The target is the bacterial large ribosomal subunit protein bL9.

Target sequence: MKVILLENLRRIGSIGEIIDVKRGFARNFLISNKKALYASKENIAEVEKIKSELSKKDTEKKKEAQKISEQINNKEYEIKKLSTENKELYGSVKPTEISKLILENDKLDIKPSMIQPITEIKSIGKFKVKIILHSEVDSEITINVVTADTIQ

Starting minibinder sequence: GREEAIEARMPEIMEAMMYANMALGPEIKRREGLDVNDEAFWRRLFNLQYGDEPDAEALRERFIEIMMEE

Predicted structure:
Amino acid sequence: MKVILLENLRRIGSIGEIIDVKRGFARNFLISNKKALYASKENIAEVEKIKSELSKKDTEKKKEAQKISEQINNKEYEIKKLSTENKELYGSVKPTEISKLILENDKLDIKPSMIQPITEIKSIGKFKVKIILHSEVDSEITINVVTADTIQ
Amino acid sequence: GREEAIEARMPEIMEAMMYANMALGPEIKRREGLDVNDEAFWRRLFNLQYGDEPDAEALRERFIEIMMEE
């Protein structure tokens, strides 16, 4: 299915680019979330008409994302979790928990969907987490999971 | 019921998986040769983030069905 992009999507394409992707991905993610339009003649003409405005909005979002990145990049956050004797957690540390931790420490509201653990966080220790703030702006943080108590 | 609850989760899961693609996609491509057209790619990303969710199997299969539809 051919679609025309309304925003820059890393590893997918750029604003105004026509791409050919699986129908399910096109309909259920790109079009439904207003990230693309079906690549009809009419839609292609419309996107070309507003391409400058879309690019300007993207540049503004990028600058906001860069400011957030400067505040959090390379920071370490501590979370206290109950663990077993083998230093395993009873459940993984989820992006929603990390989002709350950043909000409490830095007063920054980062969507859980933007928070991407590199590995599953299921034990005591230090874990790298990527935060995708914009198609062209990344940050990386460290989550230090420490024992609050041990339950036998 | 249950099918409606699974469908209700799909917008959230799809958004998270798009960010996962941005975060982890380059490394997975380099190491394993997988990309957005490969079912195994999306299964790996889903399992990393949602593998221990209640109903993970049903959520995963619905997500993959949506993403891999021709």

All structures and effects on binding described here are computed predictions, not measurements.

## Mutant 1: p.Glu69Pro

Binder Glu69, in the C-terminal loop, makes backbone-to-backbone hydrogen bonds with target Arg23 and Gly24. Proline here is predicted to destabilize the complex relative to the starting design. Pro69 only rests against Gly24, and binder Glu70 loses its salt bridge to target Lys22. Proline has no backbone NH and restricts the chain, which probably disrupts this pairing.

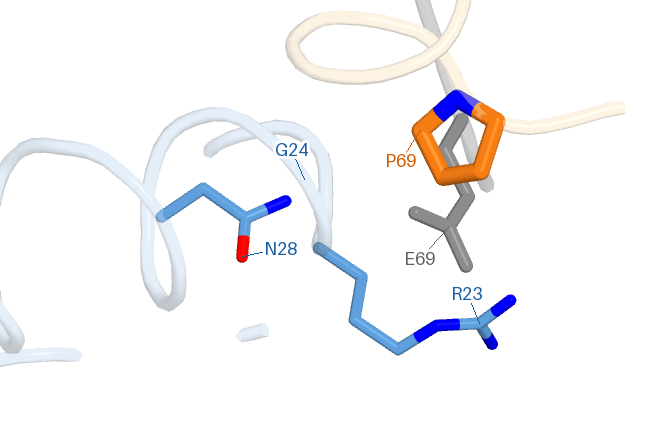
The p.Glu69Pro change, with the old side chain gray, the new one orange, and target Arg23, Gly24 and Asn28 blue. Dashes in these pictures mark polar contacts in a single prediction; some don't hold up in repeat predictions, and the text doesn't count them.

## Mutant 2: p.Met68Leu

Met68, in binder helix 3, lies against target Lys22. With leucine, the modelled interface is essentially unchanged, and methionine stays. Leu68 makes the same contact, suggesting that either nonpolar side chain can cover the lysine's hydrocarbon stem.

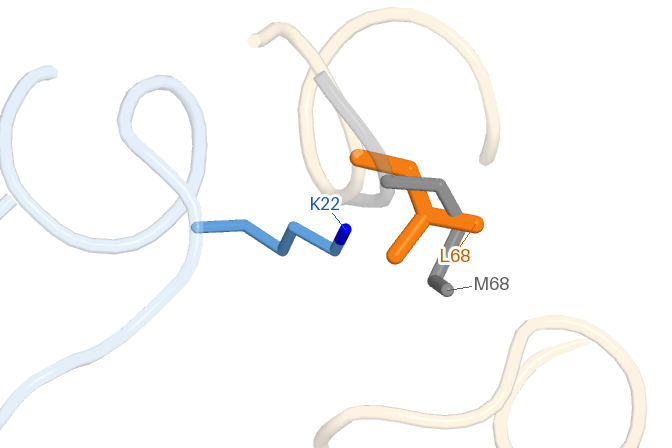
The p.Met68Leu change beside target Lys22.

## Mutant 3: p.Asn37Glu

Asn37, in a binder loop, only grazes target Lys22. Glutamate is predicted to stabilize the complex, and this mutant becomes the current lead. Glu37 has no lasting target contact, but binder Met22 now reaches target Leu9, and binder Asp35 forms a salt bridge with target Arg11. The benefit appears indirect, perhaps from a shifted loop or added negative charge near a basic surface.

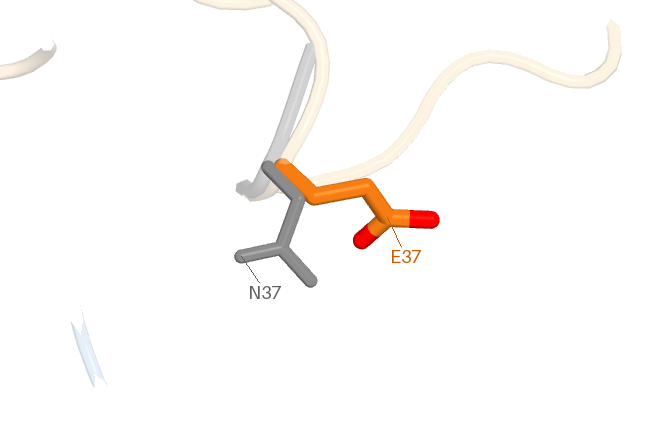
The p.Asn37Glu change, with no target residue near enough to draw.

## Mutant 4: p.Glu69Asp

Binder Glu69 pairs its backbone with target Arg23 and Gly24 and rests on the latter. Shortening it to aspartate leaves predicted stability about level, so the current lead stands. Asp69 keeps only the backbone bond to Gly24, which may be the part that matters most.

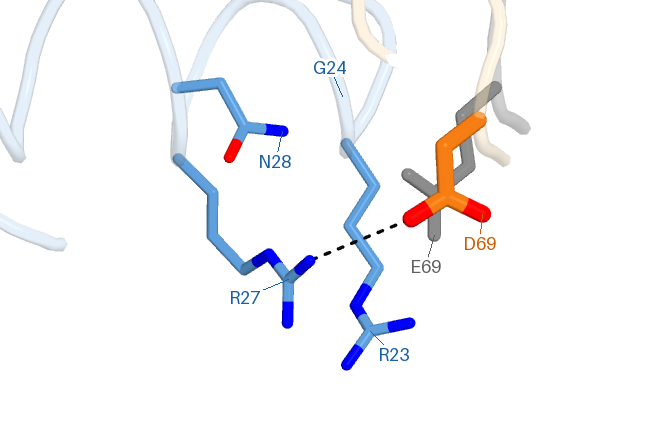
The p.Glu69Asp change with target Arg23, Gly24, Arg27 and Asn28.

## Mutant 5: p.Ala20Glu

Ala20, in binder helix 1, is just within reach of target Gln116. The modelled interface deteriorates sharply with glutamate. Glu20 presses against Gln116, while binder Met22 loses target Leu9 and binder Leu48 loses target Thr119 and Glu120. Such scattered losses suggest that the larger, charged side chain disturbs how the binder sits.

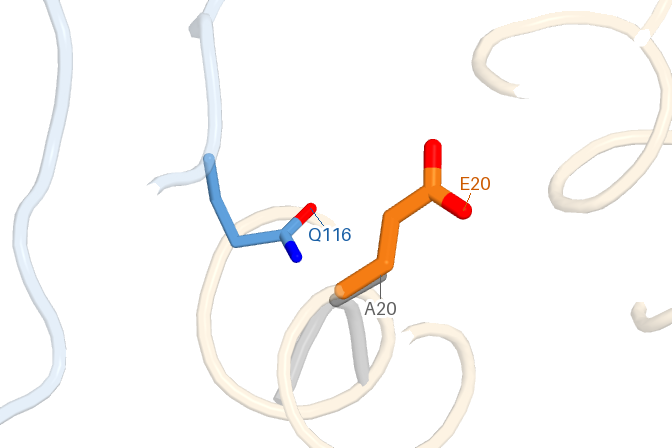
The p.Ala20Glu change next to target Gln116.

## Mutant 6: p.Met67Arg

Met67, in binder helix 3, contacts target Phe25. With arginine the modelled interface improves, and the current lead now carries both Glu37 and Arg67. Arg67 still lies on Phe25, binder Met14 joins it there, and binder Glu15 gains contact with target Phe29. Arginine can offer an aromatic ring both a long aliphatic stem and a positive charge, which may help seat the binder on this patch.

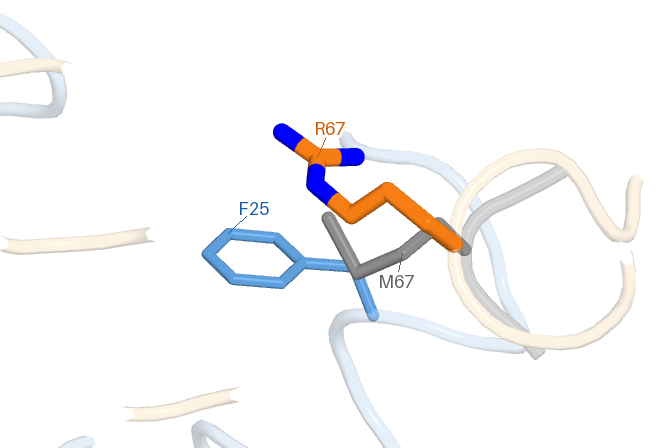
The p.Met67Arg change against target Phe25.

## Mutant 7: p.Glu69Pro

In the current lead, binder Glu69 still bonds to the backbone of target Arg23 and Gly24. Proline is again predicted to destabilize the complex. Pro69 merely brushes target Lys22, binder Met68 and Glu70 lose their hold on that lysine, and binder Ile66 moves from target Asn28 to Gly24. Losing the backbone pairing seems to displace the whole tail.

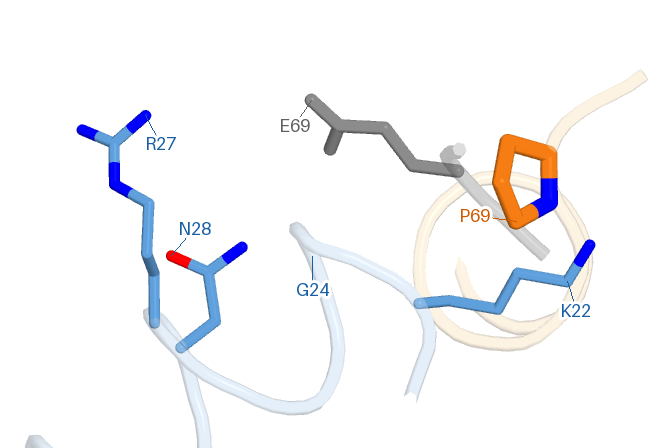
The p.Glu69Pro change with target Lys22, Gly24, Arg27 and Asn28.

## Mutant 8: p.Ala23Val

Ala23, in binder helix 1, nestles among target Gln116, Lys130 and Ile132, with a backbone hydrogen bond to Lys130. Valine makes the modelled interface deteriorate. It touches the same residues but loses the hydrogen bond, probably because its branched side chain holds the helix away from the target's strands.

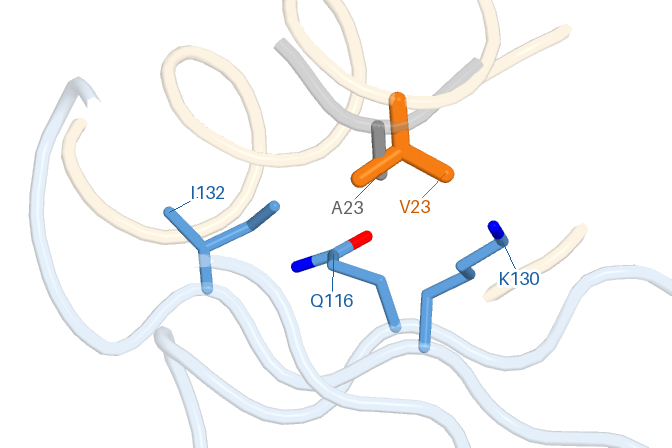
The p.Ala23Val change among target Gln116, Lys130 and Ile132.

## Mutant 9: p.Phe41Tyr

Phe41, in binder helix 2, has only glancing contact with target Arg11. Tyrosine is predicted to destabilize the complex greatly. Its own contact remains marginal, while binder Glu15 loses a hydrogen bond to target Ser113 and binder Met68 leaves target Lys22. Binder Gln49 and Ile66 gain contacts with target Ile115 and Gly24, respectively. These exchanges do not explain so large an effect; the hydroxyl may disturb the binder's own packing.

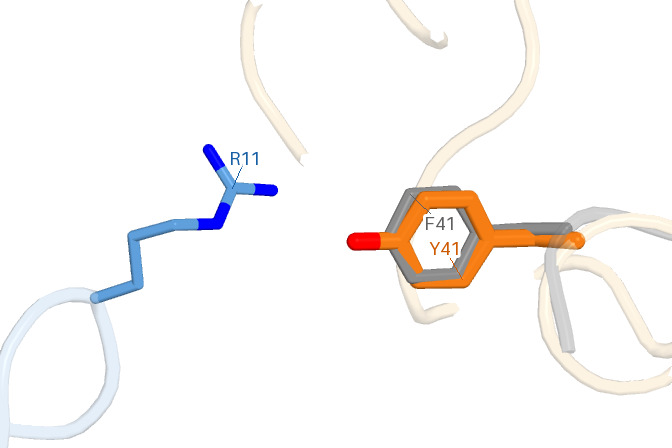
The p.Phe41Tyr change near target Arg11.

## Mutant 10: p.Met22Glu

Met22, in binder helix 1, lies across target Leu9 and Arg10. On changing to glutamate, the modelled interface deteriorates severely. Glu22 loses Leu9 and touches Arg10 without forming a salt bridge. Despite the nearby positive charge, this spot appears to need nonpolar contact.

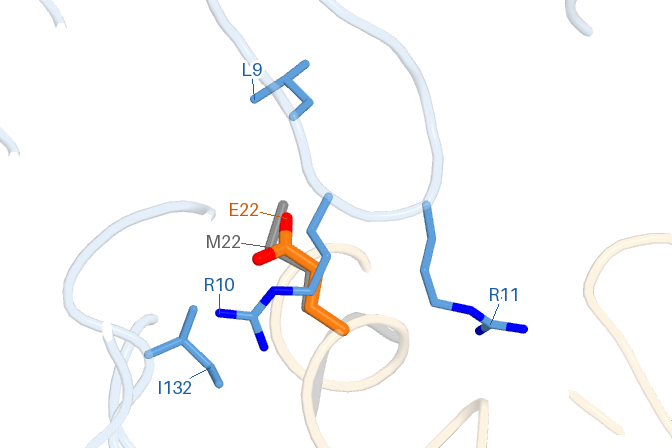
The p.Met22Glu change with target Leu9, Arg10, Arg11 and Ile132.

## Mutant 11: p.Gly25Glu

Gly25, in binder helix 1, scarcely meets target Arg11. Adding a glutamate side chain is predicted to destabilize the complex. Glu25 forms a salt bridge with Arg11, but binder Asp35 loses its own, and binder Asn21 loses a hydrogen bond and packing with the same arginine. The new pair apparently displaces a better network.

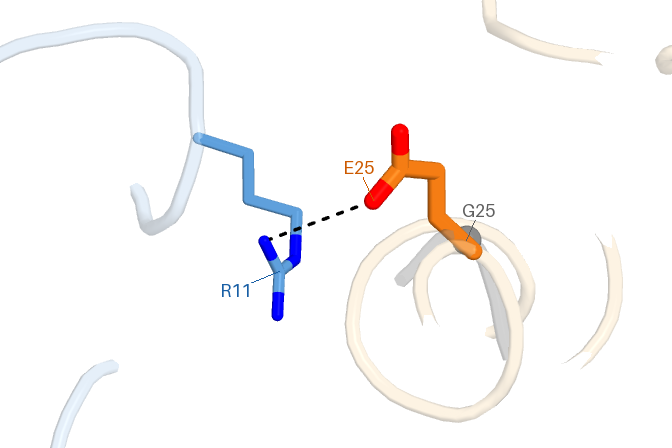
The p.Gly25Glu change beside target Arg11.

## Mutant 12: p.Met68Asp

Binder Met68 rests against target Lys22, which also pairs with binder Glu70. The modelled interface deteriorates with aspartate. Asp68 takes over the salt bridge from Glu70, while binder Arg67 leaves target Phe25 and sits near the like-charged Lys22. The likely cost is lost packing and added repulsion, with one ion pair merely traded for another.

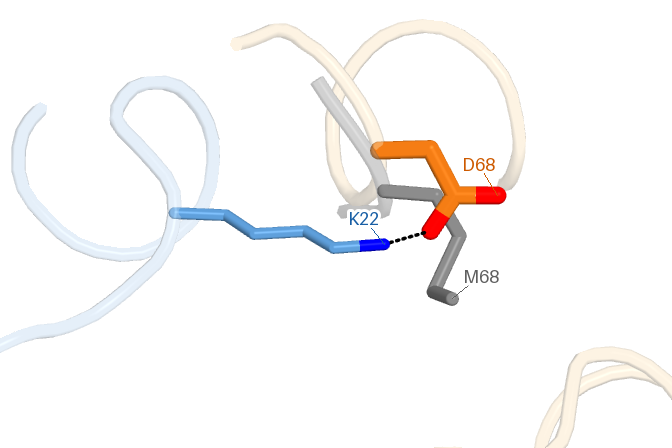
The p.Met68Asp change next to target Lys22.

## Mutant 13: p.Met68Leu

Leucine again replaces binder Met68 against target Lys22, now in a binder carrying Glu37 and Arg67. This time it is predicted to destabilize the complex. Leu68 keeps the contact, and binder Met18 and Ile66 reach target Leu9 and Gly24, respectively, but binder Glu15 loses its hydrogen bond to target Ser113. The local contact does not explain the result, and tolerance for leucine may depend on the surrounding sequence.

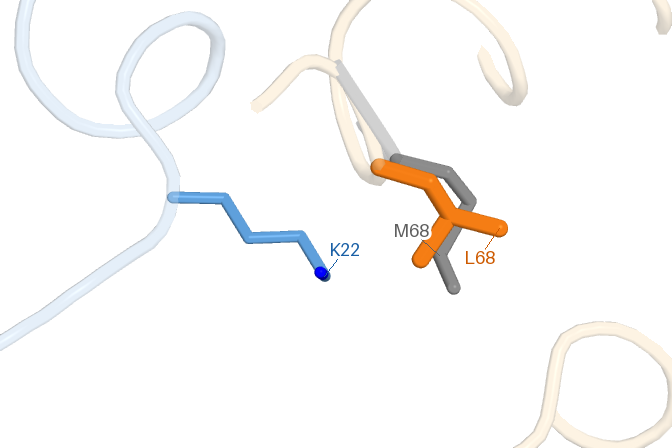
The p.Met68Leu change alongside target Lys22.

## Mutant 14: p.Glu69Gln

Glutamine removes the charge from binder Glu69, whose backbone pairs with target Arg23 and Gly24. Predicted stability holds about steady, and the current lead is retained. Gln69 preserves all those contacts, suggesting that the backbone matters more here than the charge.

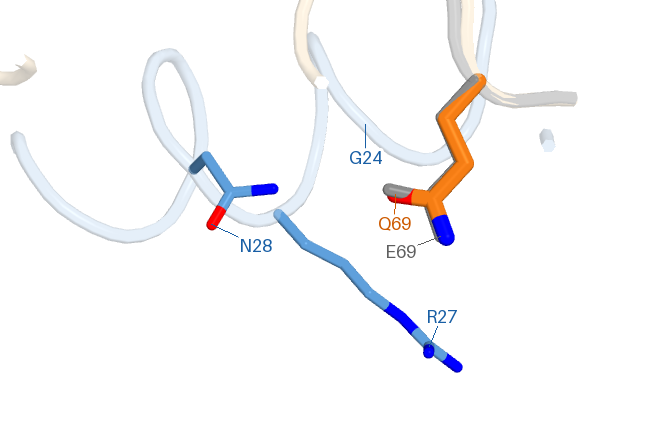
The p.Glu69Gln change with target Gly24, Arg27 and Asn28.

## Mutant 15: p.Asp52Gln

Asp52, in a binder loop, hydrogen-bonds to the backbone and side chain of target Ser92 and forms a salt bridge with target Lys94, though it lies near target Glu120. Glutamine is predicted to destabilize the complex drastically. The mutant cannot be placed reliably on the target, so its contacts are unknown. The short, charged aspartate probably provides an anchor that outweighs any repulsion from Glu120.

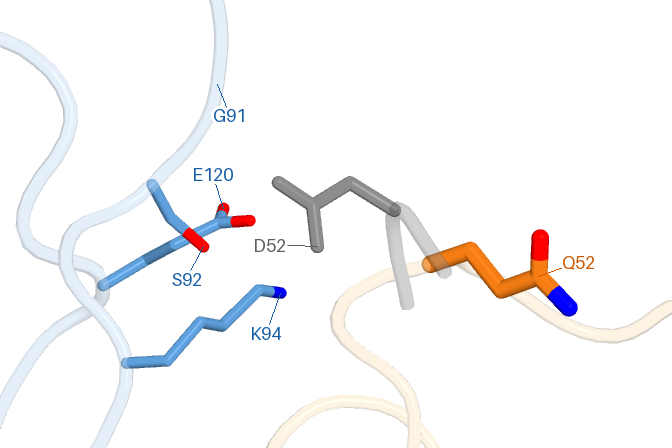
The p.Asp52Gln mutant laid onto the current lead's pose, with target Gly91, Ser92, Lys94 and Glu120.

## Mutant 16: p.Phe41Leu

Binder Phe41 sits at the fringe of target Arg11. With leucine in its place, the modelled interface deteriorates. Leu41 has no persistent target contact, and, as with tyrosine, binder Ile66 gains target Gly24 while binder Glu15 loses its hydrogen bond to target Ser113. Both replacements fare poorly, so phenylalanine may support the binder's shape, although its target contacts cannot establish this.

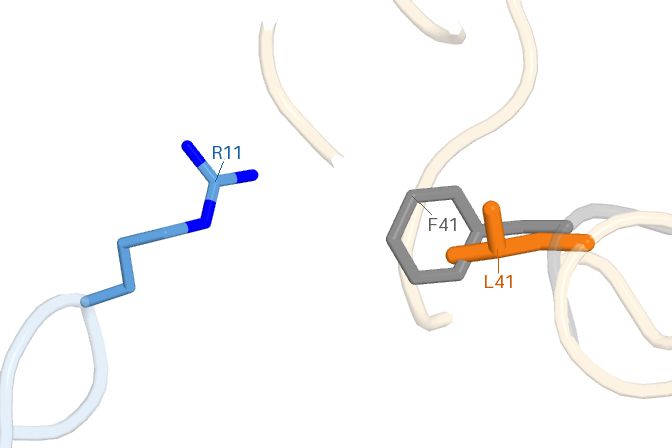
The p.Phe41Leu change near target Arg11.

## The resulting design and what the target favors

The best design combines p.Asn37Glu and p.Met67Arg. Its modelled interface improves greatly on the starting one and is predicted with confidence.

Final sequence: GREEAIEARMPEIMEAMMYANMALGPEIKRREGLDVEDEAFWRRLFNLQYGDEPDAEALRERFIEIRMEE

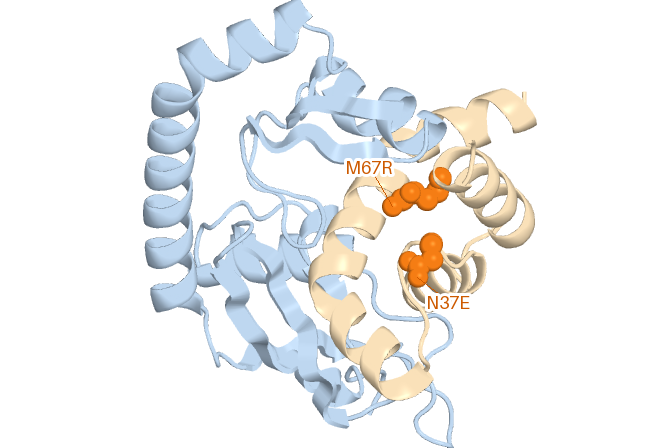
The whole final complex, with the target pale blue, the binder pale orange, and the changed side chains, Glu37 and Arg67, as orange spheres.

The predictions favor a binder whose first helix supplies broad, largely nonpolar contact. Binder Met14 and Met18 cover target Phe25, Phe29 and Ile12, binder Tyr19 lies against target Met114 and Ile132, and binder Glu15 engages target Lys111 and Ser113, though none of these positions is varied here. Along that helix, methionine is preferred to an acid at position 22, and small residues are preferred at 20, 23 and 25.

Elsewhere in the binder, the predictions favor Asp52 against target Ser92 and Lys94, Arg67 on target Phe25, and Met68 against target Lys22. Position 69 needs a backbone able to bond with target Gly24, and accepts glutamate, aspartate or glutamine. Binder Glu37 and Phe41 are preferred despite having little direct contact.

They argue against proline at binder position 69, extra bulk where helix 1 meets the target's strands, and new acids that compete with the existing partners of target Arg11 or Lys22.